A leucine on a helix of the target, a protein adenylyltransferase, sits with nearby isoleucines in a hydrophobic patch bordered by charged side chains. An antibody Fv is modelled against this site. All structures and binding effects here are computed predictions, and experiments might show something different.

Target sequence: MQTARVRTLEDVQKILRAHRKELSEKYGVKRIGVFGSYSRNEQRPDSDVDILVEFKQPVGLIEFIRLQKYLEELLGVRVDLVTKGALKRRIRERILKEVKYV

Starting antibody: VH: EVQLVESGGGLVQPGGSLRLSCAASGFDFKNNLMNWVRQAPGKGLEWVGQINQEDLGGTTHYAESVKGRFTISRDDSKNSLYLQMNSLKTEDTAVYYCARIAVGSRKQKNYWGQGTTVTVSS VL: DIVMTQTPLSLSVTPGQPASISCKSSQSLLDKVYESLINWVLQKPGQSPQRLIYEVSRRASGVPDRFSGSGSGTDFTLKISRVEAEDVGVYYCMQLGDSFTFGQGTKLEIK

This is the structural model for those sequences.
């Protein structure tokens, strides 16, 4: 049966920790964390989960989307997957300060 | 407001070269895969090639019809996309569009320029 | 290379009637990620192409619910439940990926 959809930061973190080995080995993830409304406990039922990812080596478009779809399957909600370089300069420091890594 | 403005089109003889530019504004250019698409007179859209964002490798891919003759580059500091066209043929005659084609998101929009015309004729 | 083949290439439709456009890929898409990258766009006369459908069946923001997409494997379909005068233009299916591929286009006209 499919995992129930996440509702809290703790739900997201628990699932990501449980899949850390696969994220690292299959998807090339070096570090992964939650930011945005979930990290501030301000999420609504229809909120996307904002996830910041760092890869061991650069990945292409298809591999990036494959990871995004995998995370959506695990979490039961839409995922806004973002790399560190994709953060706008003005808000990068704020987001990196608030991000909750697993 | 998002804008993509192409320039550099013109009349060129077969075998010649031409360099197109695309100036982008109003969106986060450096974090987007960018495309060139062309449309020959009376024909449909034809994808020319793409260039990925730098932090995802900056890789390029090209349609078979232009591979080896066209080169795509980008300058993120100038929010600019380029198409270097060499060994031009009459079948390269088209309006060339700079485009950001969204992948997967309901909120993302496709952005297209107005196009710049390339005519390859003797 | 993958070729996307549209049928029909031209439609002439009475206002209020349904329309359907088929798009076939020349080979089976590799997996669900590639399949999920099927898009439909509309190029109205004198305008840039606009996105209608992404991920096979999801409507882009602002697209009326009379547009719907479906399909899997090699066969994809765009349907318009009730054609309106503003729907005139050329419809393209496209497959996104390492290379982007457009179908030939389907010109829709009003009778």
């Amino acid at each position: 049966m499919q995992t129930a959809r996440v509702r809290t930061l703790e739900d997201v973190q628990k699932i990501l920790r449980a899949h850390r080995k696969e994220l690292s080995e299959k998807y090339g993830v070096k570090r992964i964390g939650v930011f945005g409304s979930y990290s501030r406990n301000e999420q609504r039922p229809d909120s996307d989960v904002d996830i910041l990812v760092e890869f061991k080596q650069p990945v292409g478009l298809i591999e990036f989307i494959r990871l995004q779809k995998y995370l959506e399957e695990l979490l039961g909600v839409r995922v806004d997957l973002v790399t560190k370089g994709a953060l706008k300069r003005r808000i990068r420091e704020r987001i990196l300060k608030e991000v909750k890594y697993v | 407001e998002v804008q993509l403005v192409e320039s550099g089109g013109g009349l060129v003889q077969p075998g010649g070269s031409l360099r197109l530019s695309c100036a982008a504004s109003g969106f986060d250019f450096k974090n987007n895969l960018m495309n060139w698409v062309r449309q020959a007179p009376g024909k449909g859209l034809e994808w020319v090639g793409q260039i990925n964002q730098e932090d995802l490798g900056g890789t390029t891919h090209y349609a078979e019809s232009v591979k080896g003759r066209f080169t795509i580059s980008r300058d993120d500091s100038k929010n600019s996309l380029y198409l270097q066209m060499n060994s031009l043929k009459t079948e390269d005659t088209a309006v060339y569009y700079c485009a950001r084609i969204a992948v997967g998101s309901r909120k993302q929009k496709n952005y297209w320029g107005q196009g710049t015309t390339v005519t390859v004729s003797s | 290379d993958i070729v996307m083949t549209q049928t029909p290439l031209s439609l002439s439709v009475t206002p209020g009637q349904p329309a359907s456009i088929s798009c076939k890929s020349s080979q089976s898409l590799l997996d669900k990620v590639y399949e999920s990258l099927i898009n439909w766009v509309l190029q109205k006369p004198g305008q840039s192409p606009q996105r209608l459908i992404y991920e096979v069946s999801r409507r882009a923001s602002g697209v009326p619910d009379r547009f719907s997409g479906s399909g899997s494997g090699t066969d994809f379909t765009l349907k318009i439940s009730r054609v309106e005068a503003e729907d005139v233009g050329v419809y393209y299916c496209m497959q996104l990926g390492d290379s982007f591929t457009f179908g030939q286009g389907t010109k829709l006209e009003i009778k």

Numbering is sequential along each chain. Antibody residues are marked heavy or light, and all others belong to the target. At the start, heavy Leu33 and heavy Val103 rest on that leucine, Leu61, while light CDR1 covers Ile62 and Ile65. Light Asp31 pairs with Arg66, and light Glu55 with Lys69 and Arg78. Each design is built from and compared with the template, the best design so far.

Problem: Light Leu37 lies against Ile65, and light Gly97 grazes Leu61 and Ile62. What do light L37F and G97N do?

Solution: The design is predicted to bind worse and has no reliable pose. Either larger side chain may crowd the helix.

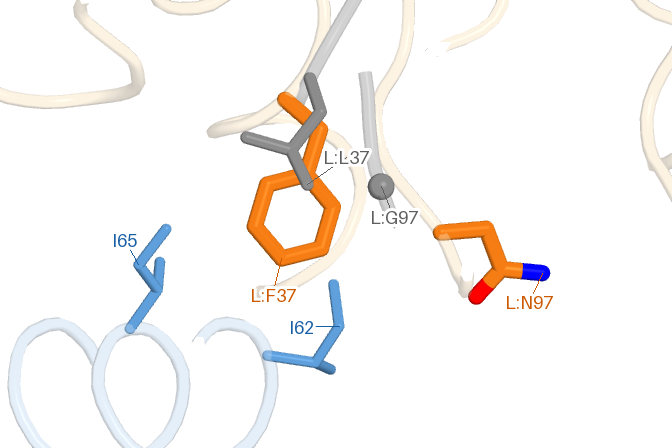
Light L37F and G97N beside Ile62 and Ile65, with old side chains gray, new ones orange and target residues blue. Here and below, any dashes link polar atoms that lie close in one sampled model; some don't hold up in repeat predictions, and the text doesn't count them.

Problem: Heavy Asn52 just reaches Gly60 and Leu61, while light Arg58 sits near the similarly charged Arg78. How do heavy N52Q and light R58I fare?

Solution: They are predicted to stabilize the complex, and both enter the template. Heavy Gln52 presses against Leu61 and hydrogen-bonds to its backbone, and heavy Leu56 now meets Leu61 too. Light Ile58 only brushes Arg78. Longer reach, reduced repulsion or both could explain the gain.

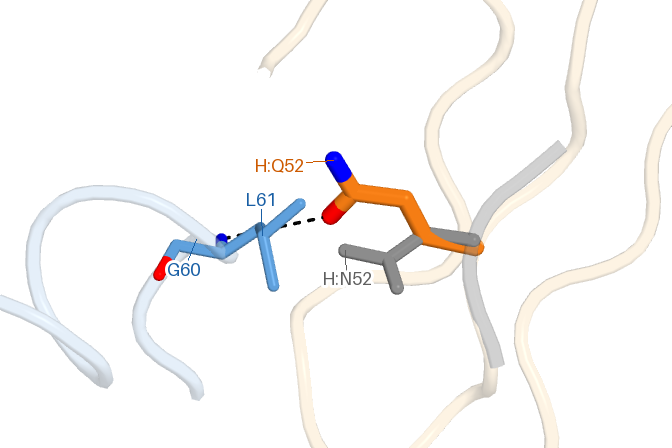
Heavy N52Q beside Gly60 and Leu61.

Problem: Heavy Gln52 holds Leu61, and heavy Arg106 forms a salt bridge with Glu72 while lying against Arg78. What follows from heavy Q52K and R106H?

Solution: Worse binding is predicted, with no dependable pose. Lysine would put a charge beside a hydrophobic residue, and the shorter, mostly neutral histidine probably loses the salt bridge.

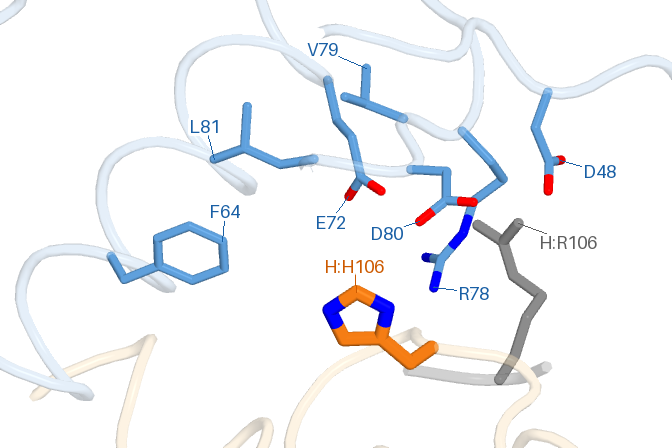
Heavy R106H, laid onto the template's pose, near Glu72, Arg78 and Asp80.

Problem: Heavy K30R and R106K both conserve charge, the first near Arg92 and the second at Glu72 and Arg78. Does side-chain shape matter here?

Solution: Predicted binding is about the same, so the template stays. Both new residues still face positive neighbors. Heavy Lys106 lacks the bridge to Glu72, which suggests that this bridge is dispensable.

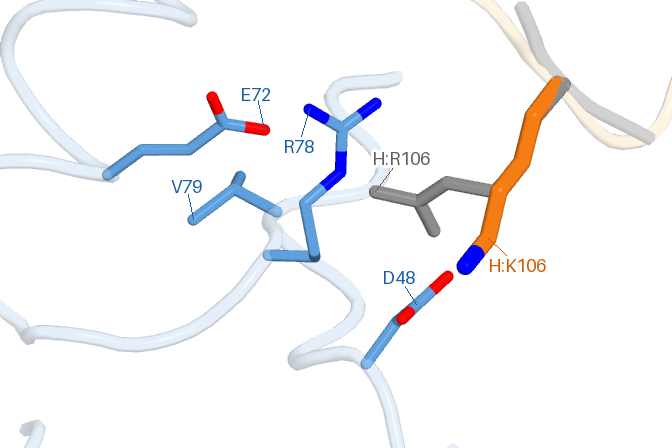
Heavy R106K near Asp48, Glu72 and Arg78.

Problem: Heavy Glu54 skims Pro58, and light Val33 nestles against Ile65 and Arg66. What about heavy E54V with light V33M?

Solution: The pair is predicted to destabilize the complex, leaving its geometry uncertain. Methionine may be too long for valine's niche, though losing the glutamate could also matter.

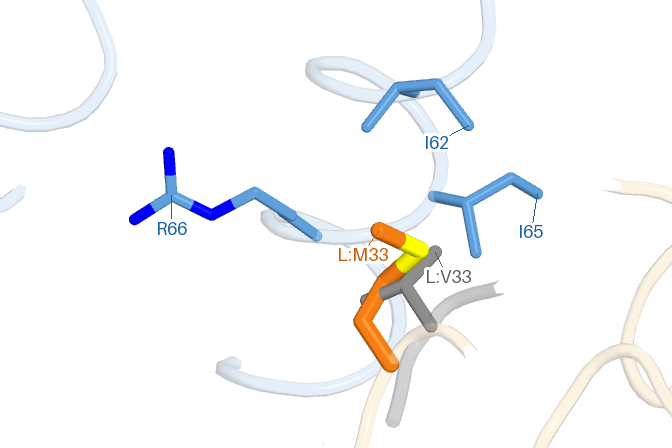
Light V33M beside Ile62, Ile65 and Arg66.

Problem: Light Tyr34 rests on Ile62. What does light Y34E do?

Solution: This design is predicted to bind worse. No clear pose emerges, but a carboxylate is probably a poor substitute for an aromatic ring against isoleucine.

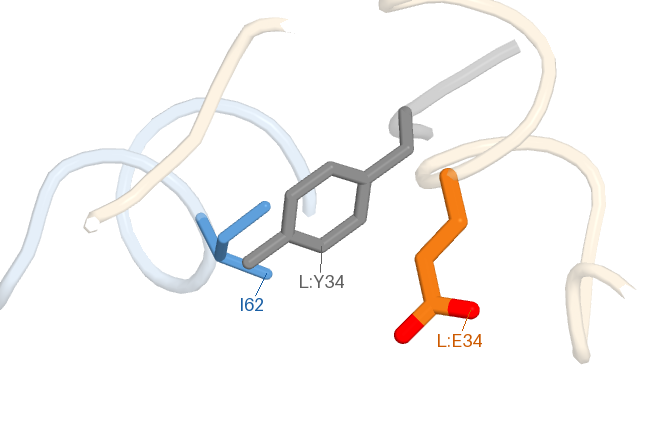
Light Y34E beside Ile62.

Problem: Heavy Asp55 hydrogen-bonds to Thr83 and the Gly85 backbone. How does heavy D55L fare?

Solution: It is predicted to bind far worse, without a trustworthy pose. Leucine branches like aspartate but has no oxygens to accept those bonds, a likely cause of the loss.

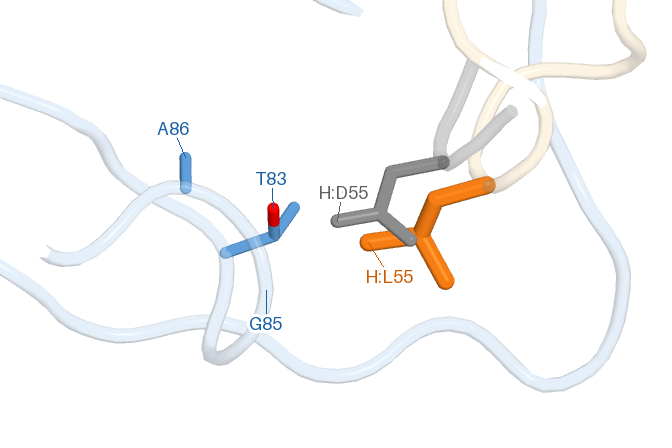
Heavy D55L beside Thr83, Gly85 and Ala86.

Problem: Heavy Gly104 hydrogen-bonds to Gln68 through its own backbone. What happens when heavy G104T adds a side chain?

Solution: Better binding is predicted, and the mutation is carried forward. Threonine keeps the backbone bond and settles against Phe64 and Ile65, probably filling spare room. Elsewhere, heavy Lys107 gains a salt bridge with Asp48, while heavy Gln52 loses its bond to Leu61.

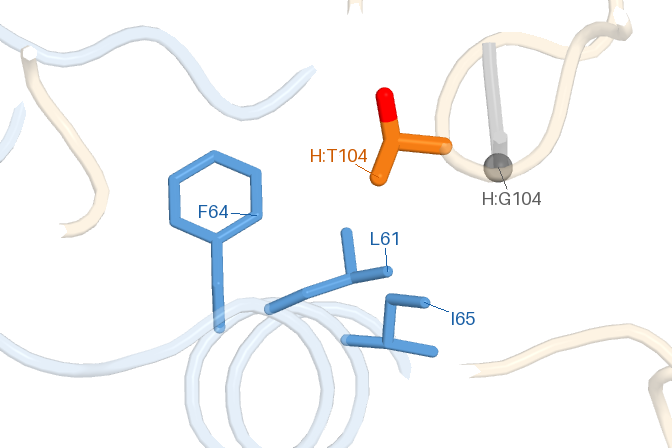
Heavy G104T beside Leu61, Phe64 and Ile65.

Problem: Light Leu37 still contacts Ile65, and light Gly97 lies at the edge of Leu61 and Ile62. What do light L37W and G97V bring?

Solution: They are predicted to destabilize the complex greatly, and the antibody cannot be placed reliably. As with phenylalanine and asparagine, the added bulk may not fit at one or both positions.

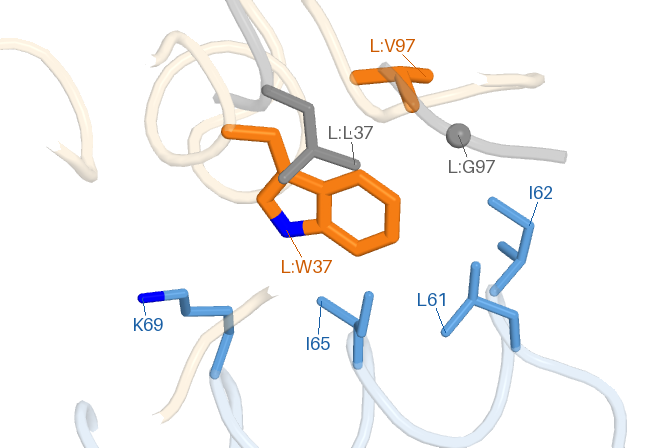
Light L37W and G97V near Leu61, Ile62, Ile65 and Lys69.

Problem: Neither heavy Phe29 nor heavy Asn110 touches the target consistently. What is the effect of heavy F29V and N110D?

Solution: The design is predicted to bind far better and becomes the template. Direct contacts do not explain this, as neither new residue makes a lasting one. The loops may shift: heavy Gln52 regains its bond to Leu61, heavy Asp55 leans on Thr83, and heavy Leu56 bonds backbone to backbone with Gly60. Meanwhile, heavy Asn31 leaves Ala86 and heavy Lys107 leaves Asp48.

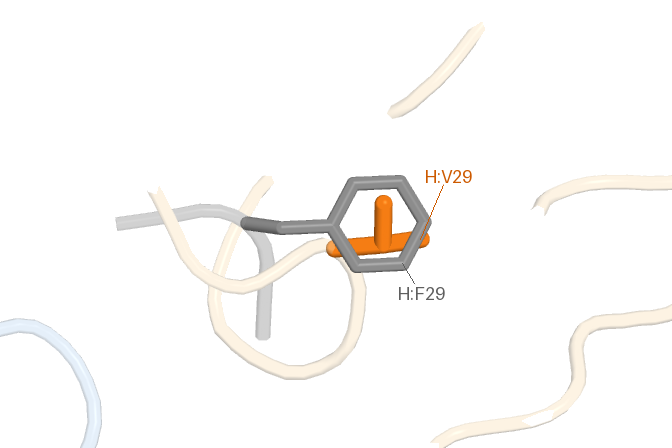
Heavy F29V, with the old antibody laid onto the new pose and no target residue close enough to draw.

Problem: Heavy Ser105 hydrogen-bonds to Arg78, and light Asp31 pairs with Arg66. How do heavy S105T and light D31E compare?

Solution: Predicted binding hardly changes, and neither is kept. Light Glu31 preserves the salt bridge, while heavy Thr105 bonds to Asp80 instead, apparently an even trade.

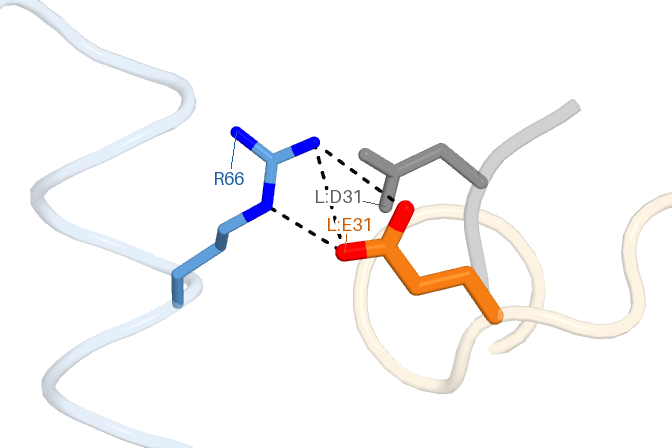
Light D31E beside Arg66.

Problem: Heavy Asp55 bonds to Thr83 and Gly85, while light Asp98 grazes Leu61 and Ile62. What comes of heavy D55M with light D98Y?

Solution: The prediction is far worse binding, with an unresolved pose. Methionine, like leucine, presumably forfeits aspartate's hydrogen bonds, although the tyrosine may contribute.

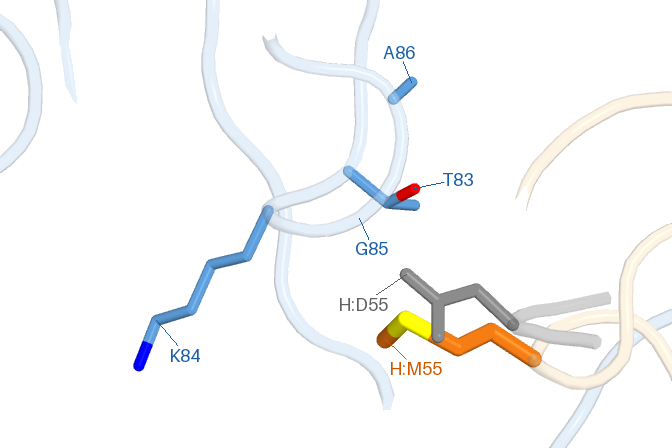
Heavy D55M beside Thr83, Lys84, Gly85 and Ala86.

Problem: Heavy Gln50 scarcely reaches Leu61, and heavy Gly57 brushes Pro58. What do heavy Q50Y and G57V do?

Solution: Together they are predicted to destabilize the complex severely. Tyrosine meets Leu61 and valine covers Pro58 and Val59, but heavy Gln52 loses its hold on Leu61 and heavy Leu56 its bond to Gly60. The new packing seems to displace more valuable contacts.

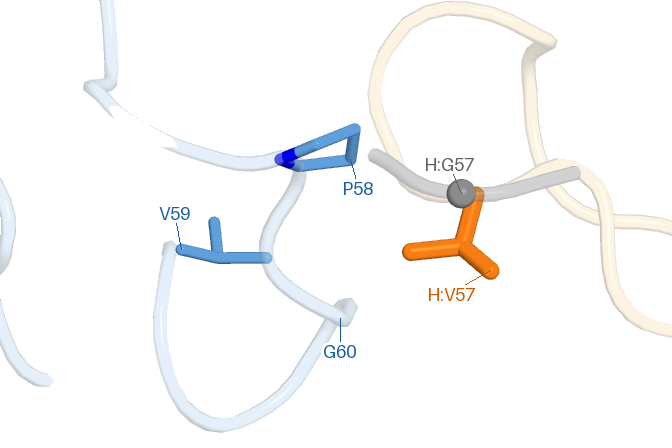
Heavy G57V beside Pro58, Val59 and Gly60.

Problem: Light Gly97 has only glancing contact with Leu61 and Ile62. What does light G97R do alone?

Solution: It is predicted to bind worse. Arginine merely skims Ile62, so it probably adds bulk and charge near a hydrophobic surface with nothing in return.

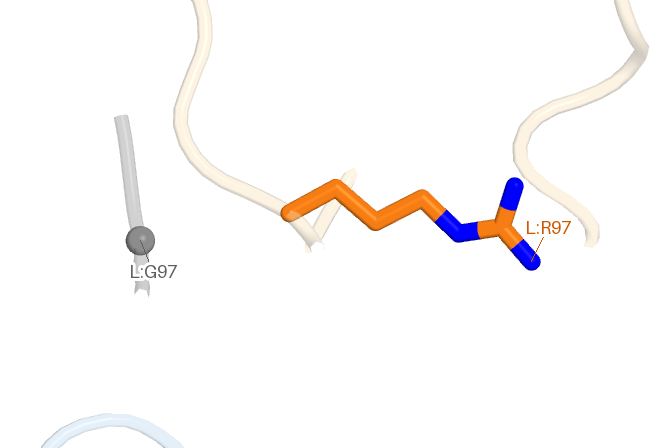
Light G97R, with the old antibody laid onto the new pose and no target residue within drawing range.

Problem: Heavy Asp55 now rests on Thr83 as well as bonding to it and Gly85. How does heavy D55L fare on this template?

Solution: Far worse binding is again predicted. Leucine makes only faint contact with Pro58, Val59, Thr83 and Gly85, and heavy Asn31 loses its bond to the Gly85 backbone. Gains elsewhere, including a backbone bond from heavy Phe27 to Arg89, apparently cannot replace this polar network.

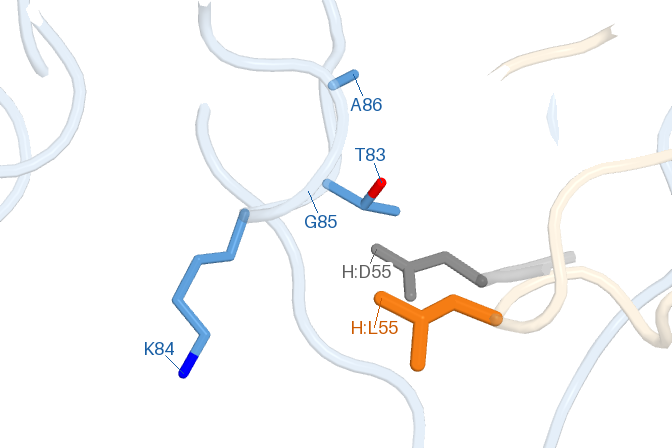
Heavy D55L near Thr83, Lys84, Gly85 and Ala86.

Problem: Heavy Asn31 bonds to the backbone of Gly85, and heavy Gln52 to that of Leu61. What results from heavy N31D and Q52N?

Solution: The design is predicted to bind far worse. Heavy Asp31 gains a salt bridge with Arg92, but those backbone bonds vanish, as does the one between heavy Leu56 and Gly60. Aspartate cannot donate a hydrogen bond as an amide does, and heavy Asn52 may be too short.

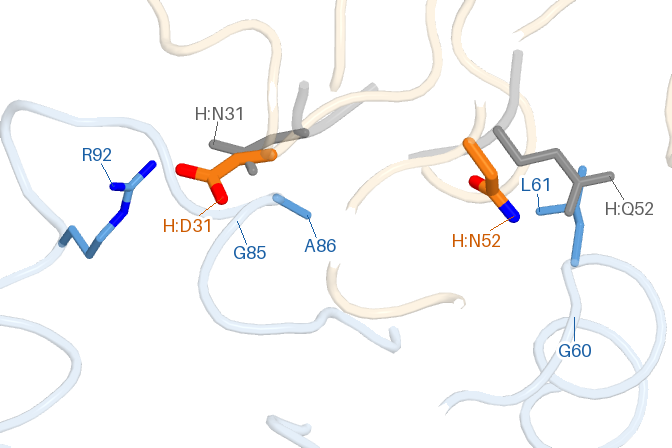
Heavy N31D and Q52N near Gly60, Leu61, Gly85 and Arg92.

Problem: Heavy Leu56 lies across Gly60, Leu61 and Phe64, while light Ser36 just reaches Lys69. What about heavy L56S with light S36E?

Solution: These mutations are predicted to destabilize the complex greatly. Serine stays on Gly60 and bonds to the Val59 backbone, and glutamate forms a salt bridge with Lys69. Losing leucine's hydrophobic packing and its backbone bond to Gly60 probably outweighs both gains.

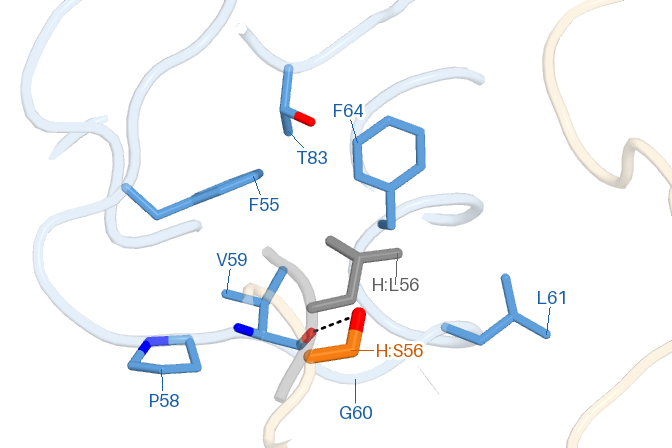
Heavy L56S near Val59, Gly60, Leu61 and Phe64.

The best design carries heavy F29V, N52Q, G104T and N110D with light R58I, and is predicted to bind far better than the starting antibody.

Final sequence: VH: EVQLVESGGGLVQPGGSLRLSCAASGFDVKNNLMNWVRQAPGKGLEWVGQIQQEDLGGTTHYAESVKGRFTISRDDSKNSLYLQMNSLKTEDTAVYYCARIAVTSRKQKDYWGQGTTVTVSS VL: DIVMTQTPLSLSVTPGQPASISCKSSQSLLDKVYESLINWVLQKPGQSPQRLIYEVSIRASGVPDRFSGSGSGTDFTLKISRVEAEDVGVYYCMQLGDSFTFGQGTKLEIK

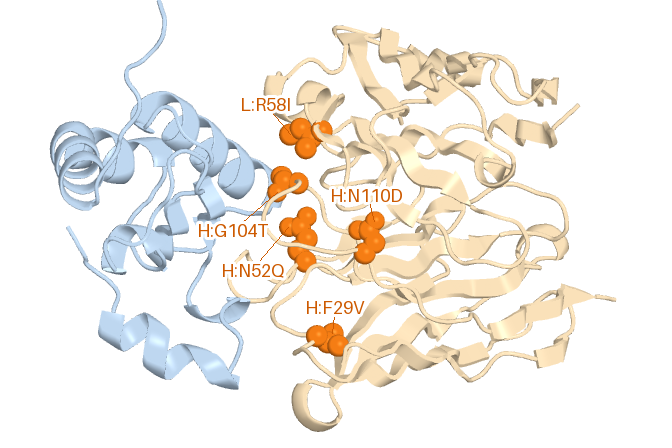
The final complex, with the target pale blue, the antibody pale orange and the side chains that differ from the start as orange spheres.

The predictions favor a close-fitting hydrophobic cover for the helix from Leu61 to Ile65. Heavy Leu33, Leu56, Val103 and Thr104 supply it, along with light Val33 and Tyr34. Beside this cover, they favor polar groups of suitable length and chemistry: a long amide at heavy 52 for the Leu61 backbone, aspartate at heavy 55 for Thr83 and Gly85, and an amide at heavy 31 for Gly85.

Complementary charges line the rim, where light Asp31 and Glu55 meet the target's Arg66 and Lys69, and heavy Arg106 and Lys107 meet the target's Glu72 and Asp80. Charge-conserving swaps appear tolerated at light 31 and heavy 106. The favored design also has a neutral light 58 and, away from direct contact, heavy Val29 and Asp110, though none of these is tested alone.

The predictions argue against hydrophobic replacements at heavy 55, an acid at light 34, added bulk around light 37 and 97, and new packing or salt bridges gained at the expense of the backbone bonds to Gly60, Leu61 and Gly85.